Scientist: The target is the HTH LytTR-type domain-containing protein from Listeria weihenstephanensis: MILLREEPQAKIPIYIHEQDTELRNNMVAYIENFIETEQLEMRVVLATGDPVDLLETVRKKNRPGICILDSTYKHFLELANAIKMDYPRGFIMYTASPLELEALRGKVTNYIMKYDYRKIASWLIECFQKSKKVKKYLAIADGSKFRYEALKDILYITAALEPRRLLLSSRNRHIEFYGRLKEIEPQLNDHFIKISRSVIVNQDYIKSVDASKGIINLTNGEQLNIPKSL

The starting nanobody, numbered sequentially along its chain, is: QVQLVESGGGLVQAGGSLRLSCAASGSIFGLVHMGWYRQAPGKQRELVAAITNTGRTNYADSVKGRFTISRDNAKNTVYLQMNSLKPGDTAVYYCNLLLIFRRKLLVYWGQGTQVTVSS

In silico complex, binder last:
Amino acid sequence: MILLREEPQAKIPIYIHEQDTELRNNMVAYIENFIETEQLEMRVVLATGDPVDLLETVRKKNRPGICILDSTYKHFLELANAIKMDYPRGFIMYTASPLELEALRGKVTNYIMKYDYRKIASWLIECFQKSKKVKKYLAIADGSKFRYEALKDILYITAALEPRRLLLSSRNRHIEFYGRLKEIEPQLNDHFIKISRSVIVNQDYIKSVDASKGIINLTNGEQLNIPKSL
Amino acid sequence: QVQLVESGGGLVQAGGSLRLSCAASGSIFGLVHMGWYRQAPGKQRELVAAITNTGRTNYADSVKGRFTISRDNAKNTVYLQMNSLKPGDTAVYYCNLLLIFRRKLLVYWGQGTQVTVSS
Repeated sequence: MILLREEPQAKIPIYIHEQDTELRNNMVAYIENFIETEQLEMRVVLATGDPVDLLETVRKKNRPGICILDSTYKHFLELANAIKMDYPRGFIMYTASPLELEALRGKVTNYIMKYDYRKIASWLIECFQKSKKVKKYLAIADGSKFRYEALKDILYITAALEPRRLLLSSRNRHIEFYGRLKEIEPQLNDHFIKISRSVIVNQDYIKSVDASKGIINLTNGEQLNIPKSL
Repeated sequence: QVQLVESGGGLVQAGGSLRLSCAASGSIFGLVHMGWYRQAPGKQRELVAAITNTGRTNYADSVKGRFTISRDNAKNTVYLQMNSLKPGDTAVYYCNLLLIFRRKLLVYWGQGTQVTVSS
């Protein structure tokens, strides 16, 4: 089947400055695998220990991108400021080690520990969604952090038994998390419809509707009730 | 080697104006930007304003609309016009210069000039 498609969007460039070669290589390997697994339209364009290579490459691309900057470089603030002046709409994240945390406080607020790959991955997703202005993921509270669930995999979301808790059914699992339906609705796309004040369903997973019984049959075999009064 | 010389600081009443100057001596071939930072007692040094080699400017939110940065390319001098000064603007103001020379990122700082805004 031949599908009509729009012109592909250019991949978001990622630029990495990290002075330690082993740490740099490990970070690149993680990020590239994460991008491939999550099918993000991003690409690591440069990973370098040389701040001049970084600045010159960012300036040559002449495009908003993602910069991950090593806060152990003595002039990291001046480097970041130079990038911001050329690309104020770009994204900058600083990477830190435990030994420098006290010196960093008051200088920057947006830093991640160099080995905290889960936070790096979450931040890349945030950059992707802001840059592409698309809704592909739902942010799910997980303690003090967020997890991201792909919208295309979600069948429905309902209010859970406990107040301010939600139950999510996906192709792979059921998840209970903190939140209210009205707080997550802005993250959902037009494939989702609210069938009651407690249930939102993804239309892509509706197998059939039995209007006489007020039942929606989902493709995974689950059923949802349509309220009579609504 | 580049030296940066600041001038124009001093004591001024709230609502007043000052104009800071920073002249760079020596070659600034490879200039990326020049600008101003400030540091109040007990606080961290913060960016105030900067201007690139191509004339683009950036300002801290706290000074937008009140401060203007400009550059005289012939004299390798950057200026900071500070209007509507507030007591919270009291700090030592430092000139900063960033350039690339022989594949190195070089950073220069001035000695600082005191700005004091009385209420």

All structures and binding effects here are computed, not measured.

What does p.Arg56Ser/p.Val107Trp do to the binder?

Colleague: Predicted affinity is lower. In CDR3, Trp107 keeps valine's contacts with target His75 and Glu78 and adds Leu79 and Ala82. In CDR2, however, Ser56 gives up arginine's salt bridge to target Asp86. That loss may outweigh the added packing, though neither mutation is tested alone. The starting design remains our reference.

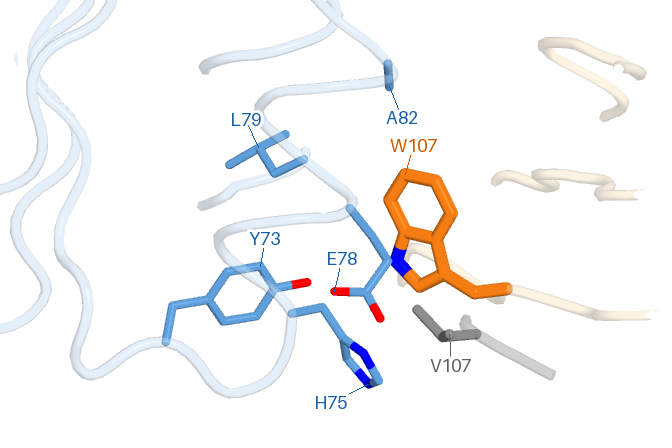
The p.Val107Trp site, with the old side chain gray, the new one orange, and target Tyr73, His75, Glu78, Leu79 and Ala82 blue. These views use one predicted model apiece and draw its polar contacts as dashes; only those that persist from model to model count as bonds in the text.

Scientist: What about p.Val32Ile/p.Thr52Asn, in CDR1 and CDR2?

Colleague: Predicted binding is improved. Ile32 touches target Leu55, as valine does, and its extra carbon extends the contact to Arg59. Asn52 keeps threonine's contact with target Met85 and adds a hydrogen bond to Asp86, a natural partner for an amide. Either could help, and both enter the new reference.

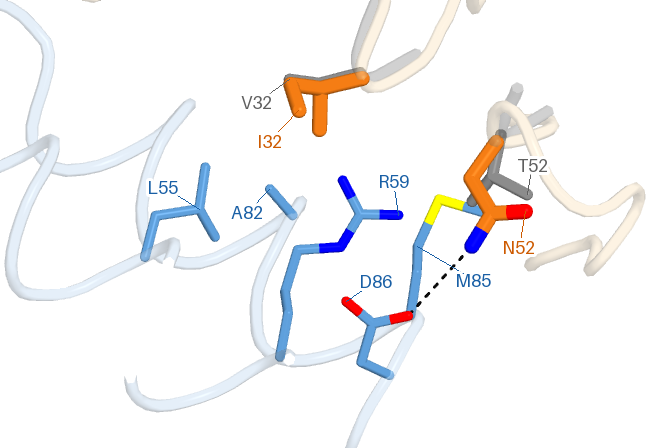
The p.Val32Ile/p.Thr52Asn sites beside target Leu55, Arg59, Met85 and Asp86.

Scientist: How does p.Arg56Glu/p.Arg103His compare with that?

Colleague: It has lower predicted affinity. Arg103 in CDR3 forms salt bridges with target Asp50, Asp53 and Glu56, whereas the shorter, mostly neutral histidine only grazes Asp50 and Val52. Glu56 on the binder replaces the bridge to target Asp86 with a nearby like charge. Both mutations seem poorly suited to these acidic surfaces, and neither is kept.

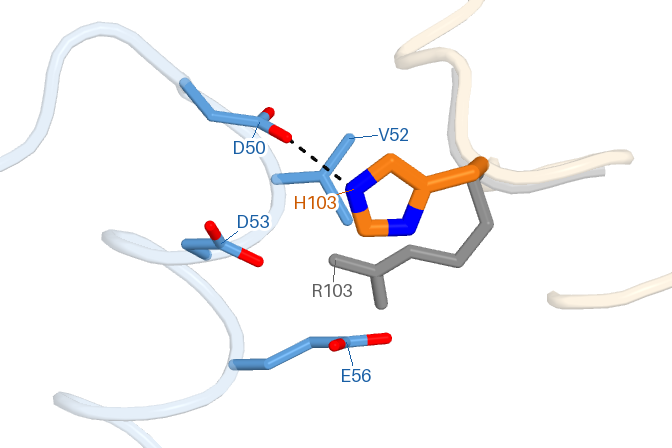
The p.Arg103His site with target Asp50, Val52, Asp53 and Glu56.

Scientist: And p.Thr57Gln, in CDR2?

Colleague: Predicted binding is essentially unchanged. Threonine only brushes target Met85, and glutamine finds no lasting partner, suggesting that this side chain contributes little. The reference keeps Thr57.

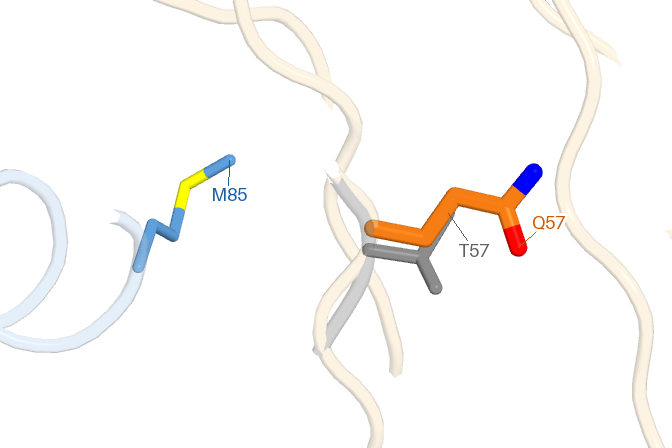
The p.Thr57Gln site near target Met85.

Scientist: What happens with p.Ile32Thr/p.His33Phe, both in CDR1?

Colleague: This mutant has reduced predicted binding. Thr32 trades isoleucine's packing against target Leu55 and Arg59 for a backbone hydrogen bond to Arg59. Phe33 meets target Asn81 and Ala82, where histidine meets Ala82 and Met85. Binder Asn53 also loses its hydrogen bond to target Arg59. Lost hydrophobic contact is a plausible cause, but I can't assign it to one mutation. The reference stands.

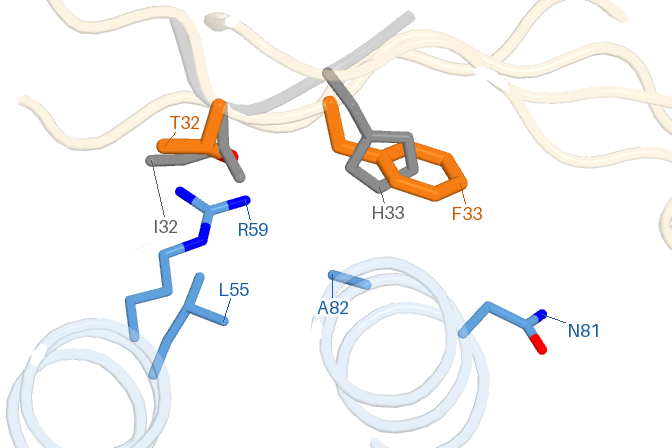
The p.Ile32Thr/p.His33Phe sites with target Leu55, Arg59, Asn81 and Ala82, the old binder overlaid on the new pose.

Scientist: And p.Leu98Ile/p.Lys104Asp, in CDR3?

Colleague: Predicted affinity is much lower, so both are dropped. Lys104 hardly reaches target Val52, while Asp104 gains a hydrogen bond to Tyr73 and a salt bridge with Lys74. Ile98 lies against target Glu78 just as leucine does, although binder His33 loses its contact with target Ala82. These contacts don't explain so large a decline.

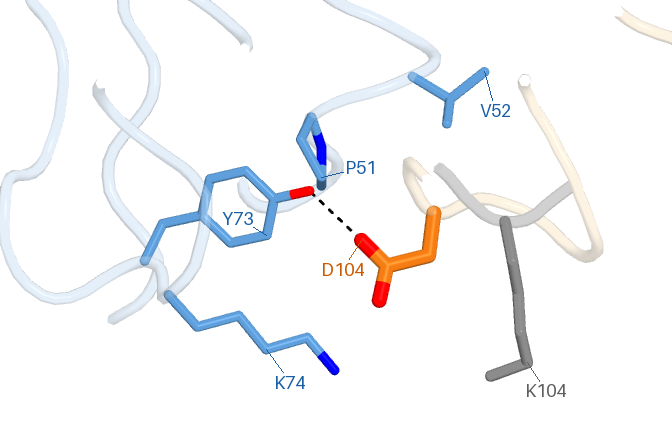
The p.Lys104Asp site with target Pro51, Val52, Tyr73 and Lys74.

Scientist: What does p.Thr57Ser/p.Leu98Ile give?

Colleague: Reduced predicted binding, leaving the reference as it is. Ser57, like threonine, only skims target Met85. Ile98 still meets target Glu78, and binder His33 again loses target Ala82. Since both mutants carrying Ile98 share that loss, branching close to the backbone may disturb the neighbouring packing, but this mutation is never isolated.

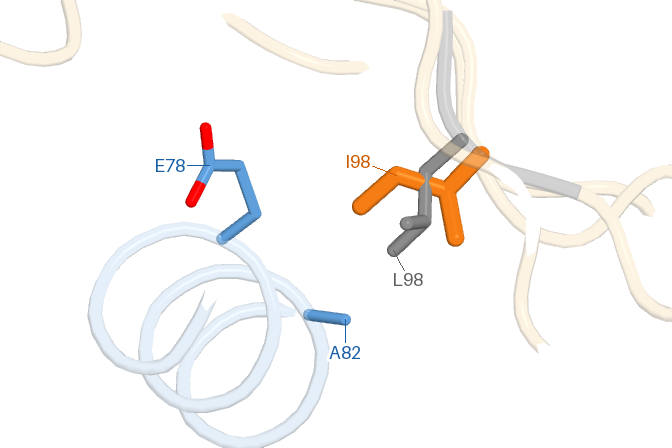
The p.Leu98Ile site beside target Glu78 and Ala82.

Scientist: How about p.Ile100Tyr, in CDR3?

Colleague: Predicted affinity is lower. Tyrosine keeps isoleucine's contact with target Val52, and also touches and hydrogen-bonds to Glu56. Elsewhere, binder His33 and Asn58 gain hydrogen bonds, while framework Tyr37 loses its bond to target Asn81. The larger ring may shift the fit, though the contacts give no clear cause. Ile100 stays.

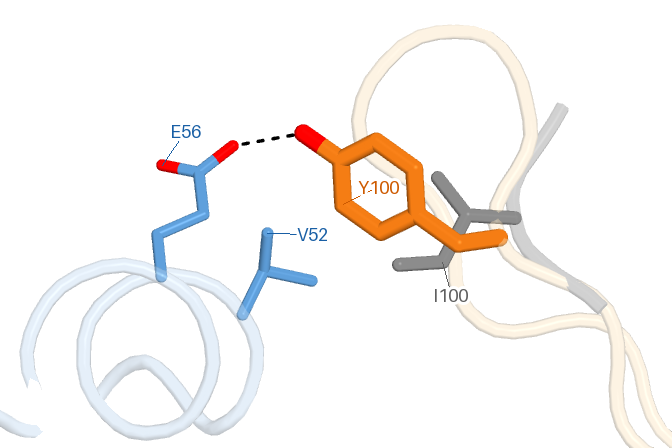
The p.Ile100Tyr site with target Val52 and Glu56, the old binder overlaid on the new pose.

Scientist: And p.His33Trp?

Colleague: Predicted binding is sharply reduced. Tryptophan contacts target Asn81 and Met85 instead of Ala82 and Met85, and binder Ala50 loses its own contact with Met85. The double ring is probably too bulky to settle against this helix, so the reference is unchanged.

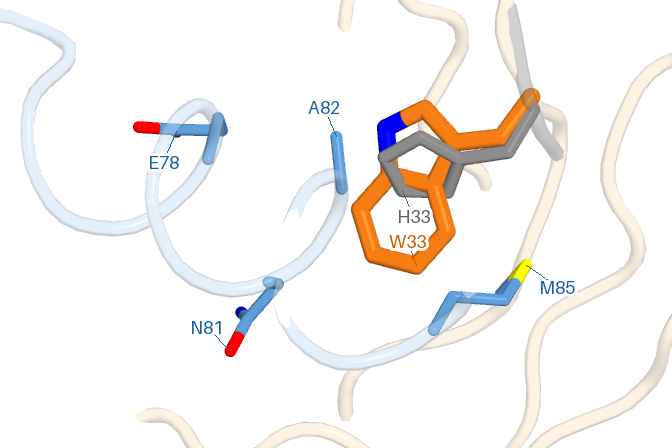
The p.His33Trp site with target Glu78, Asn81, Ala82 and Met85.

Scientist: What does p.Leu105Ser do in CDR3?

Colleague: It gives far lower predicted affinity and is not kept. Leucine rests against target Tyr73, and a small polar serine would plausibly forfeit that hydrophobic contact. The mutant cannot be placed reliably on the target, however, so its new contacts are unknown.

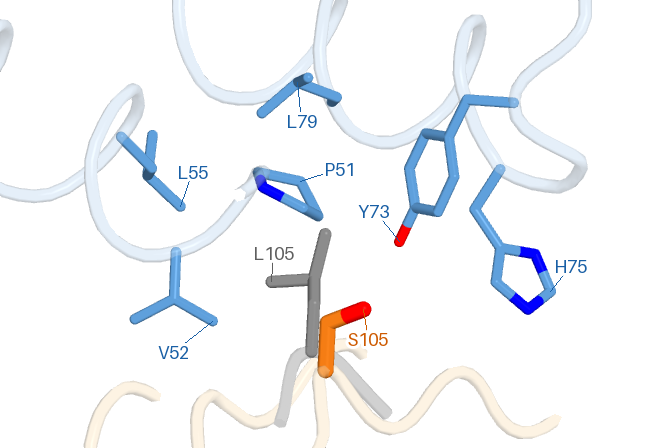
The p.Leu105Ser mutant overlaid on the earlier design's pose, with target Pro51, Val52, Leu55, Tyr73, His75 and Leu79.

Scientist: How does p.Thr57Gly/p.Arg103Leu fare?

Colleague: Predicted binding is greatly reduced. Leu103 loses the salt bridges to target Asp50, Asp53 and Glu56, retaining only faint contact with Asp50 and Val52. Gly57 loses a marginal contact with target Met85 and might loosen CDR2. I suspect the lost charge matters most, since both mutants lacking Arg103 do worse, although each carries another mutation. Neither change is adopted.

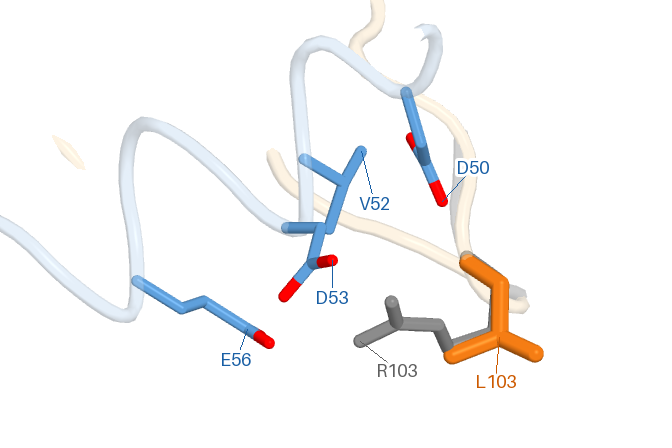
The p.Arg103Leu site with target Asp50, Val52, Asp53 and Glu56.

Scientist: What about p.His33Phe/p.Leu98Phe?

Colleague: Predicted affinity is higher, and this becomes the reference. Phe33 keeps histidine's contacts with target Ala82 and Met85 and adds Glu78 and Asn81. Phe98 extends beyond leucine's contact with target Glu78 to Leu79 and Ala82. Binder Leu105 gains target Pro51 and Val52, and binder Asn58 replaces Tyr37 in hydrogen-bonding to target Asn81.

The two flat rings seem to cover the helix face together. Phe33 also appears in the poorer mutant with Thr32, so its value may depend on its neighbours, or Phe98 may supply the gain.

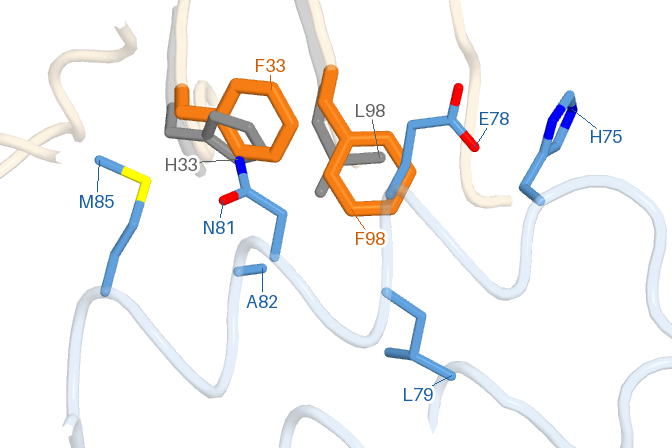
The p.His33Phe/p.Leu98Phe sites with target Glu78, Leu79, Asn81, Ala82 and Met85.

Scientist: And p.Ile32Trp on that background?

Colleague: Predicted affinity is much lower. Ile32 sits against target Leu55, and tryptophan may be too large for the space. That is tentative, because the mutant has no trustworthy modelled placement. The reference retains isoleucine.

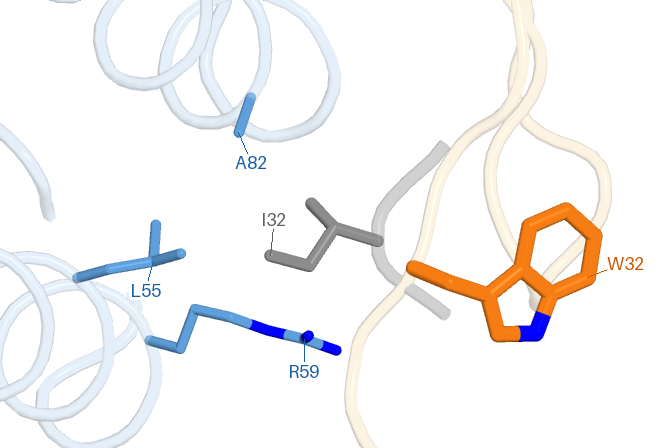
The p.Ile32Trp site with target Leu55, Arg59 and Ala82.

Scientist: What does p.Lys104Glu do?

Colleague: Predicted binding is improved, and the mutation is kept. Lysine and glutamate both merely graze target Val52, and binder Leu105 loses its contact with target Tyr73, so the contacts don't account for the gain. A longer-range effect of reversing the charge is possible. Yet Asp104 reverses it too, in a much poorer mutant with Ile98, so a negative charge here is no guarantee.

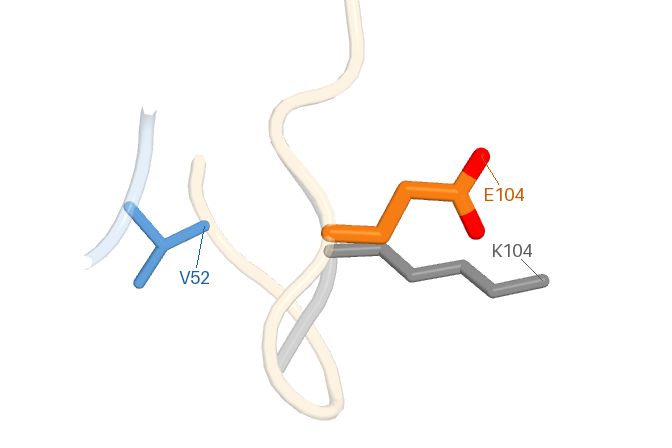
The p.Lys104Glu site near target Val52, the old binder overlaid on the new pose.

Scientist: Which design is best overall?

Colleague: The one carrying p.Val32Ile/p.His33Phe/p.Thr52Asn/p.Leu98Phe/p.Lys104Glu. Its predicted affinity is far higher than the starting design's, and its interface is modelled with confidence.

Its sequence is: QVQLVESGGGLVQAGGSLRLSCAASGSIFGLIFMGWYRQAPGKQRELVAAINNTGRTNYADSVKGRFTISRDNAKNTVYLQMNSLKPGDTAVYYCNLFLIFRRELLVYWGQGTQVTVSS

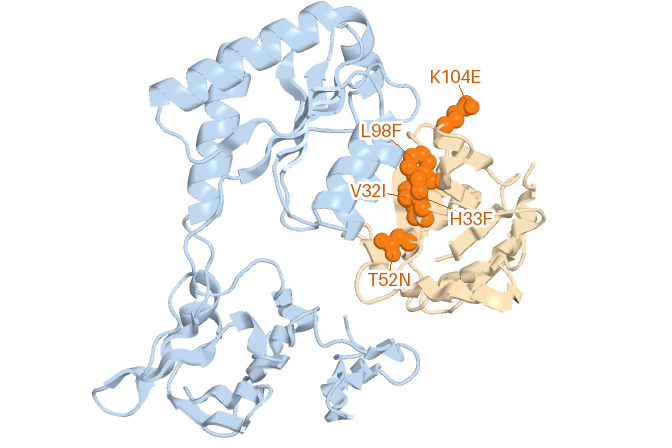
The whole final complex, with the target pale blue, the binder pale orange, and side chains that differ from the start as orange spheres.

Scientist: So what does this target want from a binder?

Colleague: The predictions favor hydrophobic coverage of the target helix from Glu78 to Met85, supplied by binder Phe33 and Phe98 together, with Ala50 and Val107 alongside. They also favor medium-sized aliphatic side chains at binder Ile32, Ile100 and Leu105, facing the target patch of Pro51, Val52 and Leu55.

For polar contacts, they favor keeping binder Arg103 against target Asp50, Asp53 and Glu56. Binder Asn52, Asn53 and Asn58 supply hydrogen bonds to target Asp86, Arg59 and Asn81, respectively. At the binder's fringe, glutamate is preferred to lysine at 104, and position 57 tolerates glutamine.

The predictions disfavor tryptophan at binder positions 32 and 33, tyrosine at 100 and serine at 105. On evidence from paired mutations only, they also disfavor isoleucine at 98 and replacing Arg56 or Arg103. Size and shape appear to matter most, since added hydrogen bonds or salt bridges do not reliably bring higher predicted affinity.